# Tuning a minibinder against a Capnocytophaga glycosyl transferase

Our target was a family 2 glycosyl transferase from Capnocytophaga.

Target sequence: MKTTLLITTYNRPDALELCLMSVLRQTHLPDEVLIADDGSTANTKELIDTYRTKFPIPVIHIWHEDKGFRRTVILNRAFLVAKGDYIIQVDGDLILGRHFIADHINFAKEKCIAKGRRVCLSQKETDRLLKEKSLKVSIFLQGTTMREHGIRIPFYNQLFSPKEKATGDGVGGGNMAYWKADALAINGYNMDIQGWGPEDWEFAQRLVHFGCKQRKLKFGAIQFHLEHNTYPKQPTEAHLRMVEELKKNKNIRCTNGVEQINNLIEQVKIYE

Starting minibinder: MFEYEFDYTPEEKAENLKEIIKTSNDPDAIALIIIYLIENGLIGDEELREAIKRLEEVRKEVLKEEEKQ

This is the structural model for those sequences.
């Protein structure tokens, strides 16, 4: 099984640096790192170029011009570049635990979506780690949340078999894994969704309609989120209606997805 | 059994695990934590009684969720 670690990023090179440092220390490296860049300025490319020389595996950087929050578009571009069979998807503002890749590989199952968890670091801890360029997280600082998610129990998923759910509910692209072939079969991400919204939820629901099941990866694939500017974390009424309509109509393929990527006329760069 | 990403003192680990018992909604994790704390002598009788009560509360809540489905 070939693996692609798919990292999304936009103009946060200090956080991306910690993410890449944490990839370098993995007990099992992915077969490639693919950085899906939603139009960052040059200092992000400079960082990626610097780190590429440190990696014993390919580090591919796909970039398109900045036209706002178009995460669905850059993810679809990434699907066409990715060479892995299995996609392990994270945000670029995470510190990955040392077993993150290995835990996802061991959890992988055909026709399944793996959903992992995260520890949410306080702003104080985030600022310290960024200033020090350090991966040494302290989970005891006030304001750090979801601390349970920072504990690894290697035998947990063997002892307590994960439930398989026919729903896209509860996924998030910050810790998710799935088969590239399944993603392409549903025409990738729906590019009619722009900005922060239900794009991962909608994507996962269409995977479910395609026949996939969601499996929650507990006590493994550990990651720590570096605090940033806050968005609403709760779904809007529009998000809830969109997903409820999708559950009713059972659509599998979106009409504006990966196969429509060439309808976009814009600057795209791929650095290898 | 319980792996932390970084080196924490035994006291920090024990305190973190006891906090998880109070806040987790995963009864299997709570049960494993209780066993670990007993085996390593890291929990006293009063704390253990509270931990078992918490485990029972969480198991009841999971049962309710399953009955609604």
């Amino acid at each position: 099984m070939k693996t692609t670690l798919l990292i999304t990023t936009y103009n946060r090179p200090d956080a991306l640096e910690l993410c890449l440092m944490s990839v370098l220390r993995q007990t099992h490296l992915p077969d490639e790192v693919l950085i899906a860049d939603d139009g960052s300025t040059a200092n992000t490319k400079e960082l990626i170029d610097t780190y590429r020389t440190k990696f014993p595996i390919p580090v591919i950087h796909i970039w398109h011009e900045d036209k706002g929050f178009r995460r669905t578009v850059i993810l679809n571009r990434a699907f066409l570049v990715a060479k892995g069979d299995y996609i392990i998807q994270v945000d670029g503002d995470l510190i990955l635990g040392r077993h993150f890749i290995a835990d996802h590989i061991n959890f992988a199952k055909e026709k399944c979506i793996a959903k992992g968890r995260r520890v949410c670091l306080s702003q104080k801890e985030t600022d310290r780690l960024l200033k020090e360029k350090s991966l040494k997280v302290s989970i005891f600082l006030q304001g750090t949340t979801m601390r349970e998610h920072g504990i690894r129990i290697p035998f947990y998923n063997q002892l307590f078999s994960p439930k398989e759910k026919a729903t896209g509910d509860g996924v998030g692209g910050g810790n998710m894994a799935y088969w590239k072939a399944d993603a392409l079969a549903i025409n990738g991400y729906n590019m009619d969704i722009q900005g922060w919204g239900p794009e991962d939820w909608e994507f996962a629901q269409r995977l479910v309609h395609f026949g996939c099941k969601q499996r929650k990866l507990k006590f493994g694939a550990i990651q720590f989120h570096l605090e940033h500017n806050t968005y609403p974390k709760q779904p809007t009424e529009a998000h809830l209606r969109m997903v409820e309509e999708l559950k009713k109509n059972k659509n599998i393929r979106c009409t504006n997805g990966v196969e429509q990527i060439n309808n976009l006329i814009e600057q795209v760069k791929i650095y290898e | 059994m319980f792996e932390y990403e970084f080196d924490y003192t035994p006291e920090e680990k024990a305190e973190n695990l006891k906090e998880i018992i109070k806040t987790s909604n995963d009864p299997d994790a709570i049960a494993l934590i209780i066993i670990y704390l007993i085996e390593n002598g890291l929990i006293g009788d009063e704390e253990l009684r509270e931990a078992i009560k918490r485990l029972e509360e969480v198991r009841k809540e999971v049962l309710k969720e399953e009955e609604k489905q």

Every structure and every change in binding here was computed, not measured.

## Round 1: D26Y+L32I

We began with D26Y+L32I, which was predicted to destabilize the complex severely. The binder's loop residue Asp26 had hydrogen-bonded to target Tyr156 and formed a salt bridge with Lys218, while Leu32, in helix 2, lay against target Ile153 and Phe160. Losing the aspartate's charge may have mattered, but the variant had no reliable docked position to inspect. The starting design remained the current lead.

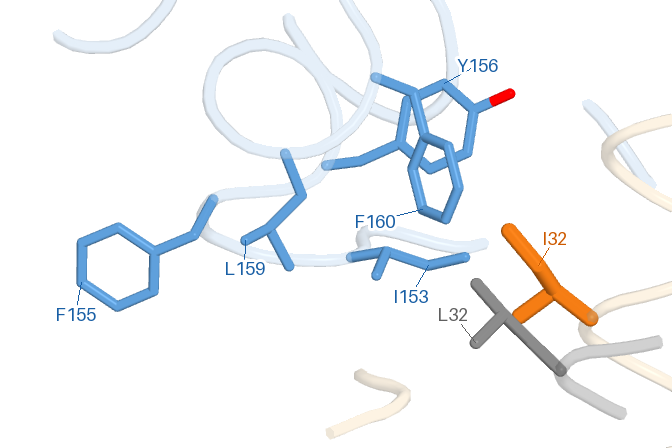
L32I beside target Ile153, Tyr156 and Phe160, with the old side chain gray, the new one orange and target residues blue. Here and below, any dashes link polar atoms that lie close in one sampled model; the text goes by what most predictions agree on, which may be fewer bonds.

## Round 2: D28E+E66R

With D28E+E66R, predicted affinity held steady. In helix 2, Asp28 had rested on target Phe160, whereas the longer glutamate hydrogen-bonded to Tyr156 and paired with Lys218. In helix 3, Arg66 turned a salt bridge with target Lys163 into a meeting of positive charges. Gain and loss may have cancelled, and we kept neither mutation.

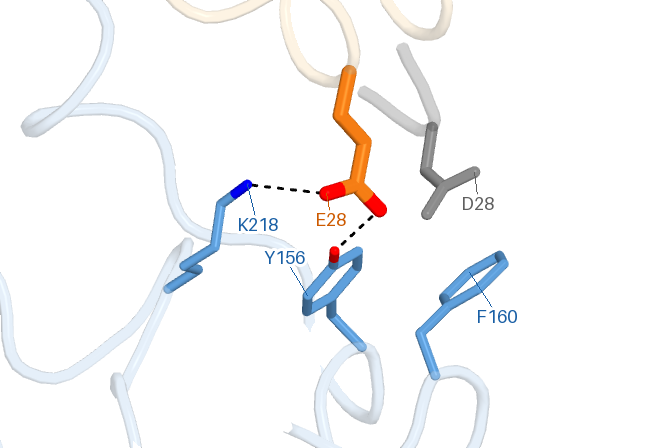
D28E with target Tyr156, Phe160 and Lys218.

## Round 3: N16L+D26T

The predicted effect of N16L+D26T was strongly negative. Asn16, in helix 1, had touched target Phe140, and the new complex was too uncertain to show what leucine did there. Both variants lacking Asp26 had now lost their footing, which suggested a role for its charge, though neither isolated it. The current lead stood.

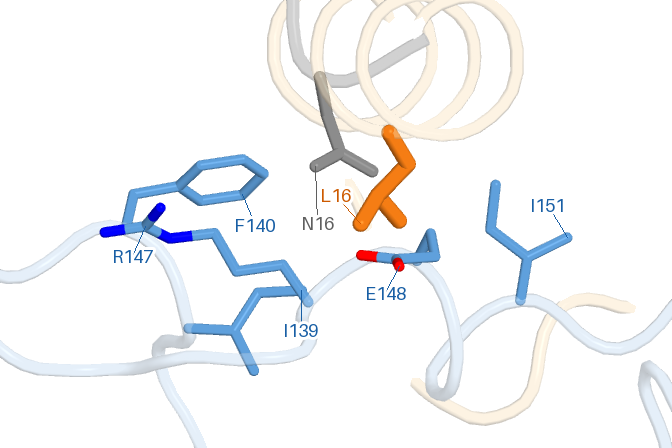
N16L among target Ile139, Phe140, Arg147 and Ile151.

## Round 4: N16F+A29L

N16F+A29L was predicted to improve binding. Where Asn16 had met only target Phe140, phenylalanine also covered Ile139, Arg147 and Ile151. In helix 2, Leu29 kept alanine's contact with target Phe219 and extended to Glu148. Both larger side chains probably buried more nonpolar surface, though we could not divide the credit. This became the current lead.

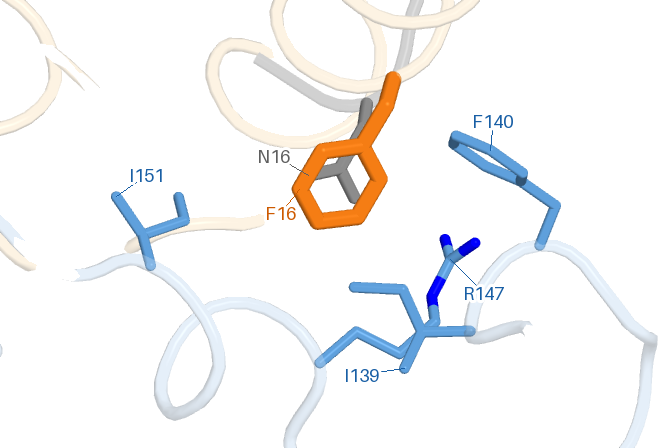
N16F with target Ile139, Phe140, Arg147 and Ile151.

## Round 5: M1Q+E19H+E66V

Predicted affinity fell sharply with M1Q+E19H+E66V. The binder's first residue only grazed the target before and after, and Val66 gave up a faint contact with target Lys163. The clearest loss was in helix 1, where Glu19 had formed a salt bridge with target Arg147 and histidine merely brushed it. That was the likeliest cause, and we dropped all three.

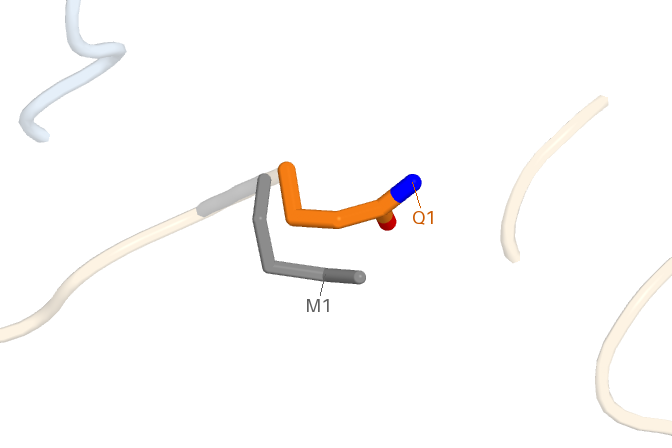
M1Q, with no target residue near enough to be drawn.

## Round 6: E5P+D28N

E5P+D28N left predicted binding about the same. Glu5, in the binder's N-terminal loop, had paired with target Arg25 and hydrogen-bonded to the Arg98 backbone; proline kept only its contact with Phe224. Meanwhile Asn28 added packing on target Tyr156, and binder Asp26 gained a hydrogen bond to that tyrosine. Perhaps these gains compensated. The current lead was unchanged.

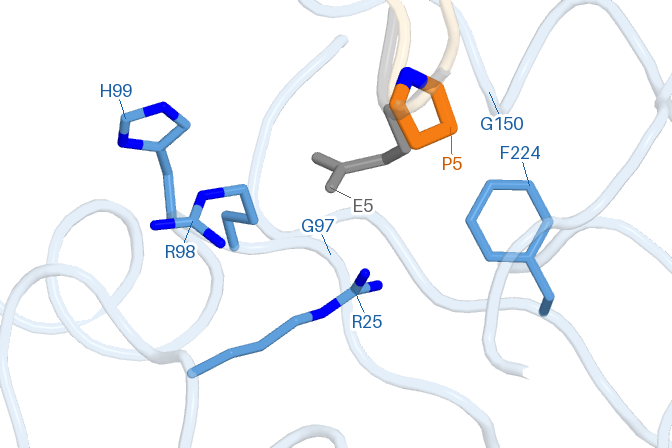
E5P near target Arg25, Gly97, Arg98 and Phe224.

## Round 7: E5F+D28V+L29Y

E5F+D28V+L29Y was predicted to impair binding heavily, and no dependable arrangement of the two chains emerged. Phenylalanine might have crowded Glu5's site by target Arg98, or tyrosine Leu29's site by Glu148 and Phe219. Valine, which had replaced Asp28 beside target Phe160, is also a poor helix former. These remained guesses, and none of the mutations was kept.

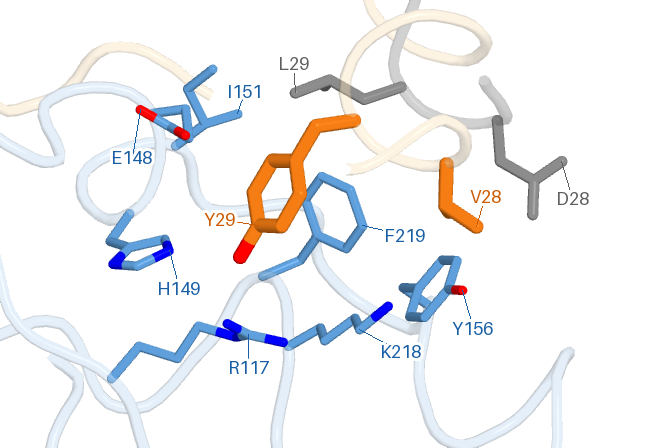
L29Y and D28V near target Glu148, Tyr156, Lys218 and Phe219.

## Round 8: F6P+E12Y

For F6P+E12Y, the predicted effect was large and negative. Loop residue Phe6 had sat against target Lys136, Val137 and Phe224, but proline met only Ser138. In helix 1, Tyr12 traded packing on target Phe140 for hydrogen bonds to its backbone and to Gln142. The binder shifted, and its Glu3 lost both the backbone hydrogen bond and the salt bridge to target Arg152. Proline may have bent the loop out of register. We kept the current lead.

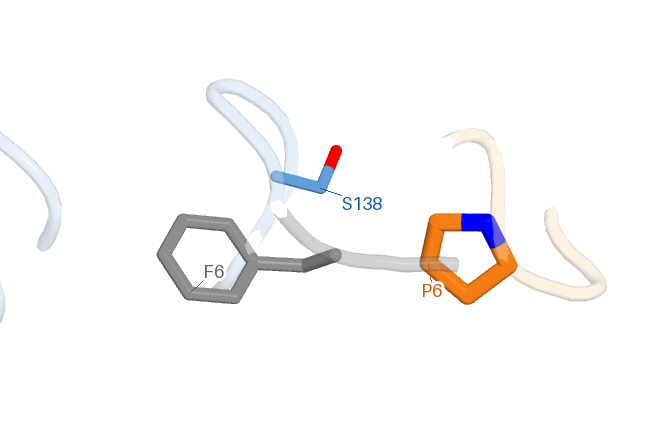
F6P beside target Ser138, with the old binder laid onto the new pose.

## Round 9: E3Y+E12V+D28E

With E3Y+E12V+D28E, predicted affinity fell. Tyr3 only skimmed target Arg152, abandoning the backbone hydrogen bond and salt bridge that Glu3 had made. Val12 lost touch with target Phe140, while Glu28 again hydrogen-bonded to Tyr156. Since D28E had appeared in a neutral variant, the losses at positions 3 and 12 looked more responsible. We carried nothing forward.

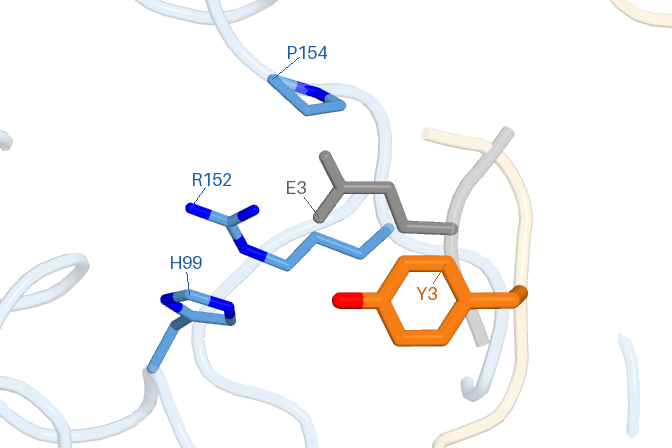
E3Y with target His99, Arg152 and Pro154.

## Round 10: F2L+D28S

F2L+D28S was predicted to destabilize the complex. Near the binder's N-terminus, Phe2 had covered target Ile151 and Ile153, whereas leucine hardly reached Ile151. Ser28 no longer met target Phe160. Both side chains had shrunk, and either loss of packing could have contributed. The current lead stayed.

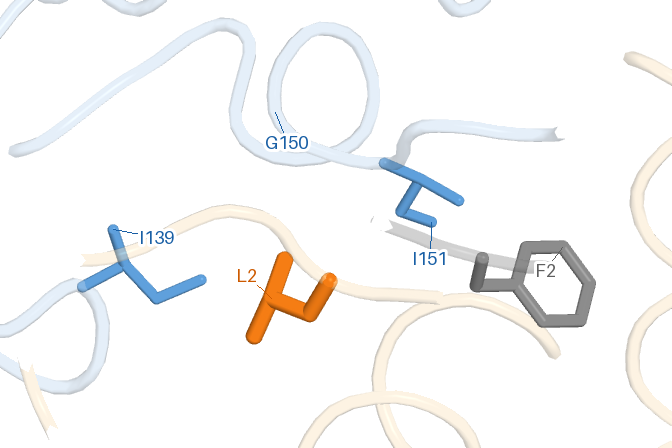
F2L near target Ile139, Gly150 and Ile151, with the old binder laid onto the new pose.

## Round 11: Y4L+D7E

The predicted effect of Y4L+D7E was positive. Leu4 lay on target Ile151, as tyrosine had. Asp7 had made no lasting contact, but Glu7 leaned on target Lys136 and formed a backbone hydrogen bond with Val137. Binder Glu5 also gained a backbone bond to target Gly150, so the N-terminal loop seemed to have settled more closely. Both mutations entered the current lead.

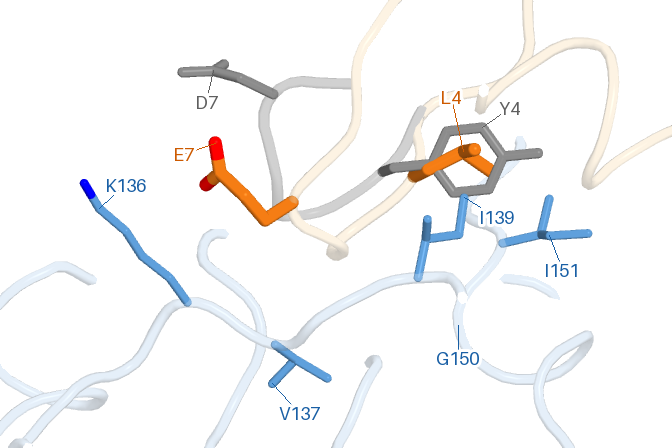
Y4L and D7E with target Lys136, Val137, Gly150 and Ile151.

## Round 12: L4E+E7Y

At the same positions, L4E+E7Y was predicted to impair binding. Glu4 scarcely met target Ile151, a nonpolar side chain ill suited to a carboxylate. Tyr7 stayed on target Lys136 and hydrogen-bonded to Arg98, but lacked the backbone bond to Val137. Either loss could have explained the decline, so Leu4 and Glu7 stayed.

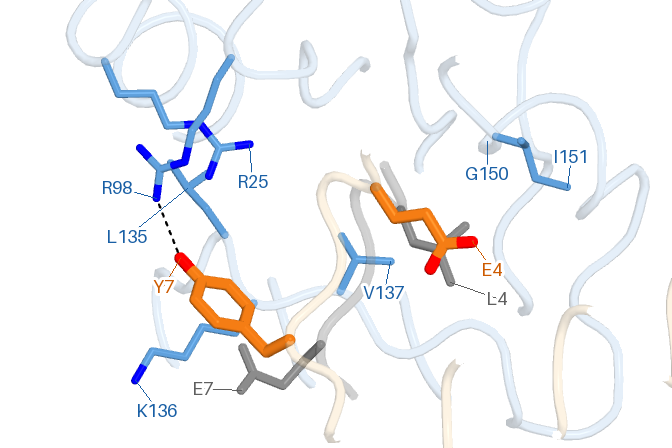
E7Y and L4E near target Arg98, Lys136, Val137 and Ile151.

## Round 13: F2L+F16I+E19D

Predicted affinity dropped steeply with F2L+F16I+E19D. This time Leu2 preserved the contacts with target Ile151 and Ile153, and Asp19 preserved the salt bridge to Arg147. Ile16, however, retained only target Phe140 from the broad patch that phenylalanine had covered, making the lost ring the main suspect. Binder Glu5 also let go of target Gly150. We set this variant aside.

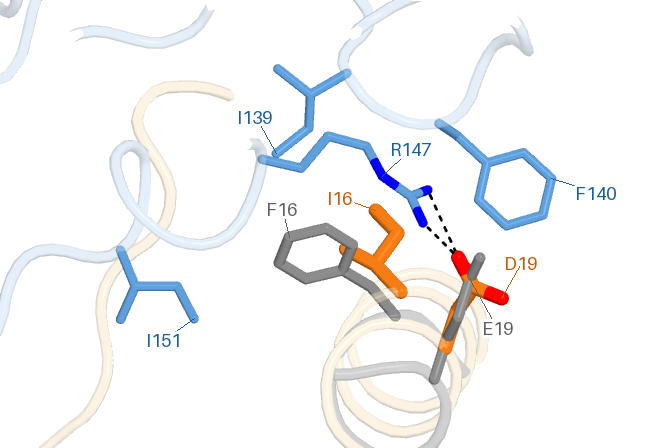
F16I and E19D with target Ile139, Phe140, Arg147 and Ile151.

## Round 14: F2L+F6M+K60E

F2L+F6M+K60E was predicted to stabilize the complex. Leu2 held target Ile153 but released Ile151. Met6 touched target Lys136 and Val137, much less than Phe6's spread from Val119 to Phe224. Position 60, in helix 3, stayed clear of the target.

Those local contacts did not explain the gain. Elsewhere, binder Glu5 regained its salt bridge with target Arg25, Tyr8 met Phe140 and Leu17 met Ile151, although Glu5 left Gly150 and Glu7 left Lys136. Flexible methionine may have allowed this rearrangement. All three mutations joined the current lead.

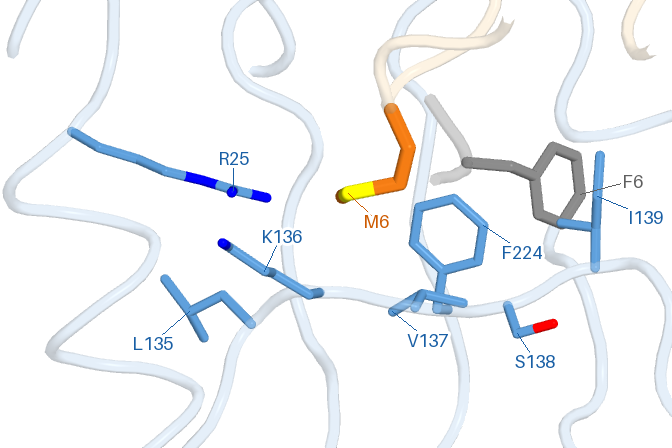
F6M among target Lys136, Val137, Ile139 and Phe224.

## Round 15: S24T+L32F+N40Q

The predicted effect of S24T+L32F+N40Q was neutral. Loop residue Thr24 kept serine's hydrogen bond to target Glu148, and position 40, in helix 2, remained off the interface. Phe32 added target Ile153 and Phe160 to leucine's contact with Tyr156, but binder Leu2 lost Ile153, perhaps offsetting the gain. The current lead held.

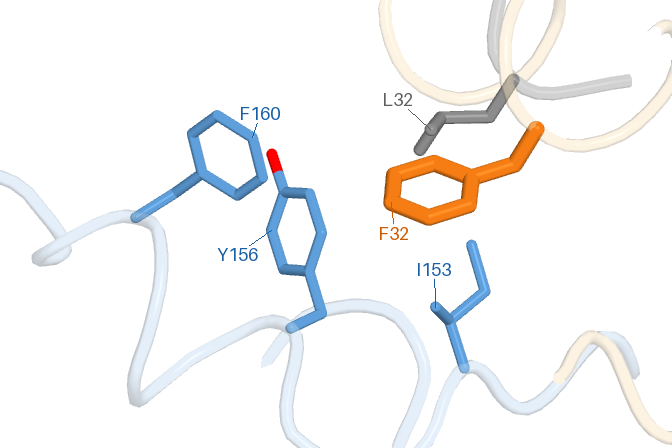
L32F with target Ile153, Tyr156 and Phe160.

## Round 16: S24T+L32F

S24T+L32F alone also left predicted affinity essentially unchanged. Thr24 again bonded to target Glu148, and Phe32 again gained Ile153 as Leu2 lost it. Comparing the two rounds suggested that N40Q had mattered little. We adopted neither mutation.

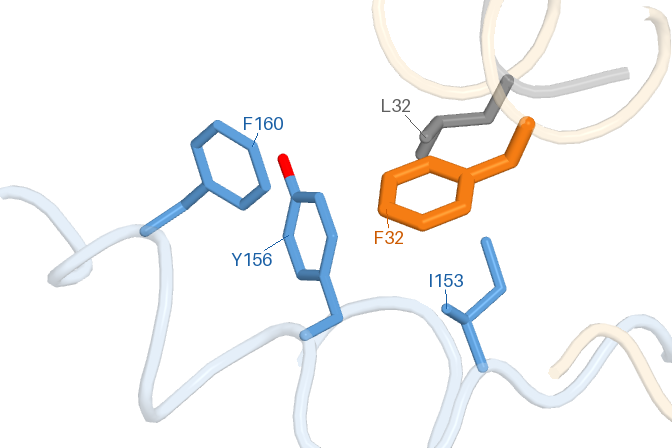
L32F beside target Ile153, Tyr156 and Phe160.

## Round 17: L2I+M6Y+F16E

L2I+M6Y+F16E was predicted to destabilize the complex greatly. Ile2 only grazed target Ile153, while Tyr6 reached Ile139 and Phe224 and hydrogen-bonded to the Arg147 backbone. Glu16 paired with target Arg147 but abandoned Phe140 and Ile151, and binder Glu19 lost its own bridge to that arginine. We had apparently swapped one salt bridge for another while giving up hydrophobic packing. The current lead remained.

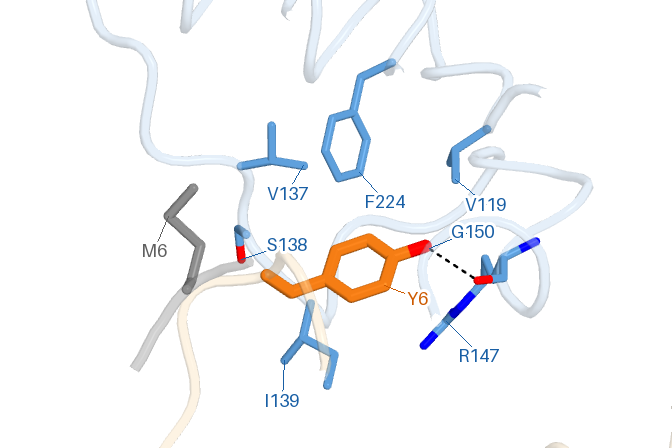
M6Y with target Val137, Ile139, Arg147 and Phe224.

## What the predictions favored

The best design came from round 14 and carried F2L+Y4L+F6M+D7E+N16F+A29L+K60E. Its modelled interface was confident, and its predicted binding was far better than at the start.

Final sequence: MLELEMEYTPEEKAEFLKEIIKTSNDPDLIALIIIYLIENGLIGDEELREAIKRLEEVREEVLKEEEKQ

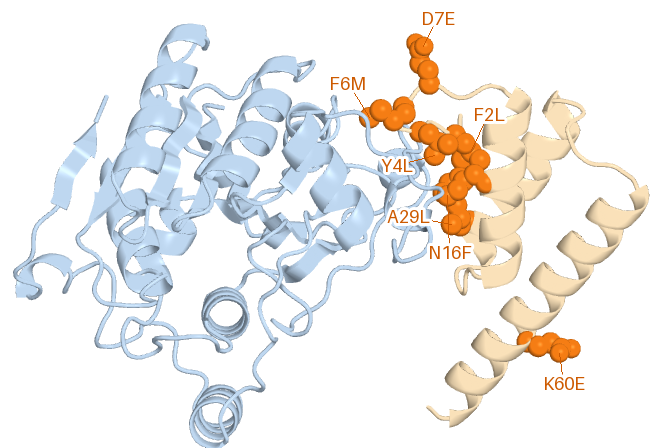
The whole final complex, with the target pale blue, the binder pale orange and side chains that differ from the start as orange spheres.

So what did this target want? Remembering that mutations always came in groups, the predictions favored a hydrophobic center around target Ile139, Phe140 and Ile151. The binder supplied an aromatic ring at position 16, supported by Tyr8, Leu17 and Ile20, with Leu29 extending to target Phe219. In the N-terminal loop, leucine at position 4 and methionine at 6 served well, while leucine at 2 had mixed results.

Around that center, the predictions favored acids facing the target's positive charges: Glu3 at Arg152, Glu19 at Arg147 and Asp26 at Lys218. Binder Glu5 paired with target Arg25 and Arg98, although one variant managed without it. Position 24 accepted either serine or threonine against target Glu148.

The changes to avoid, on these predictions, were replacing Phe16 with a smaller or charged residue, putting a charge at position 4 or proline at 6, and removing the acids at 3, 19 or 26. Extra contacts at positions 28 and 32 brought no clear predicted gain.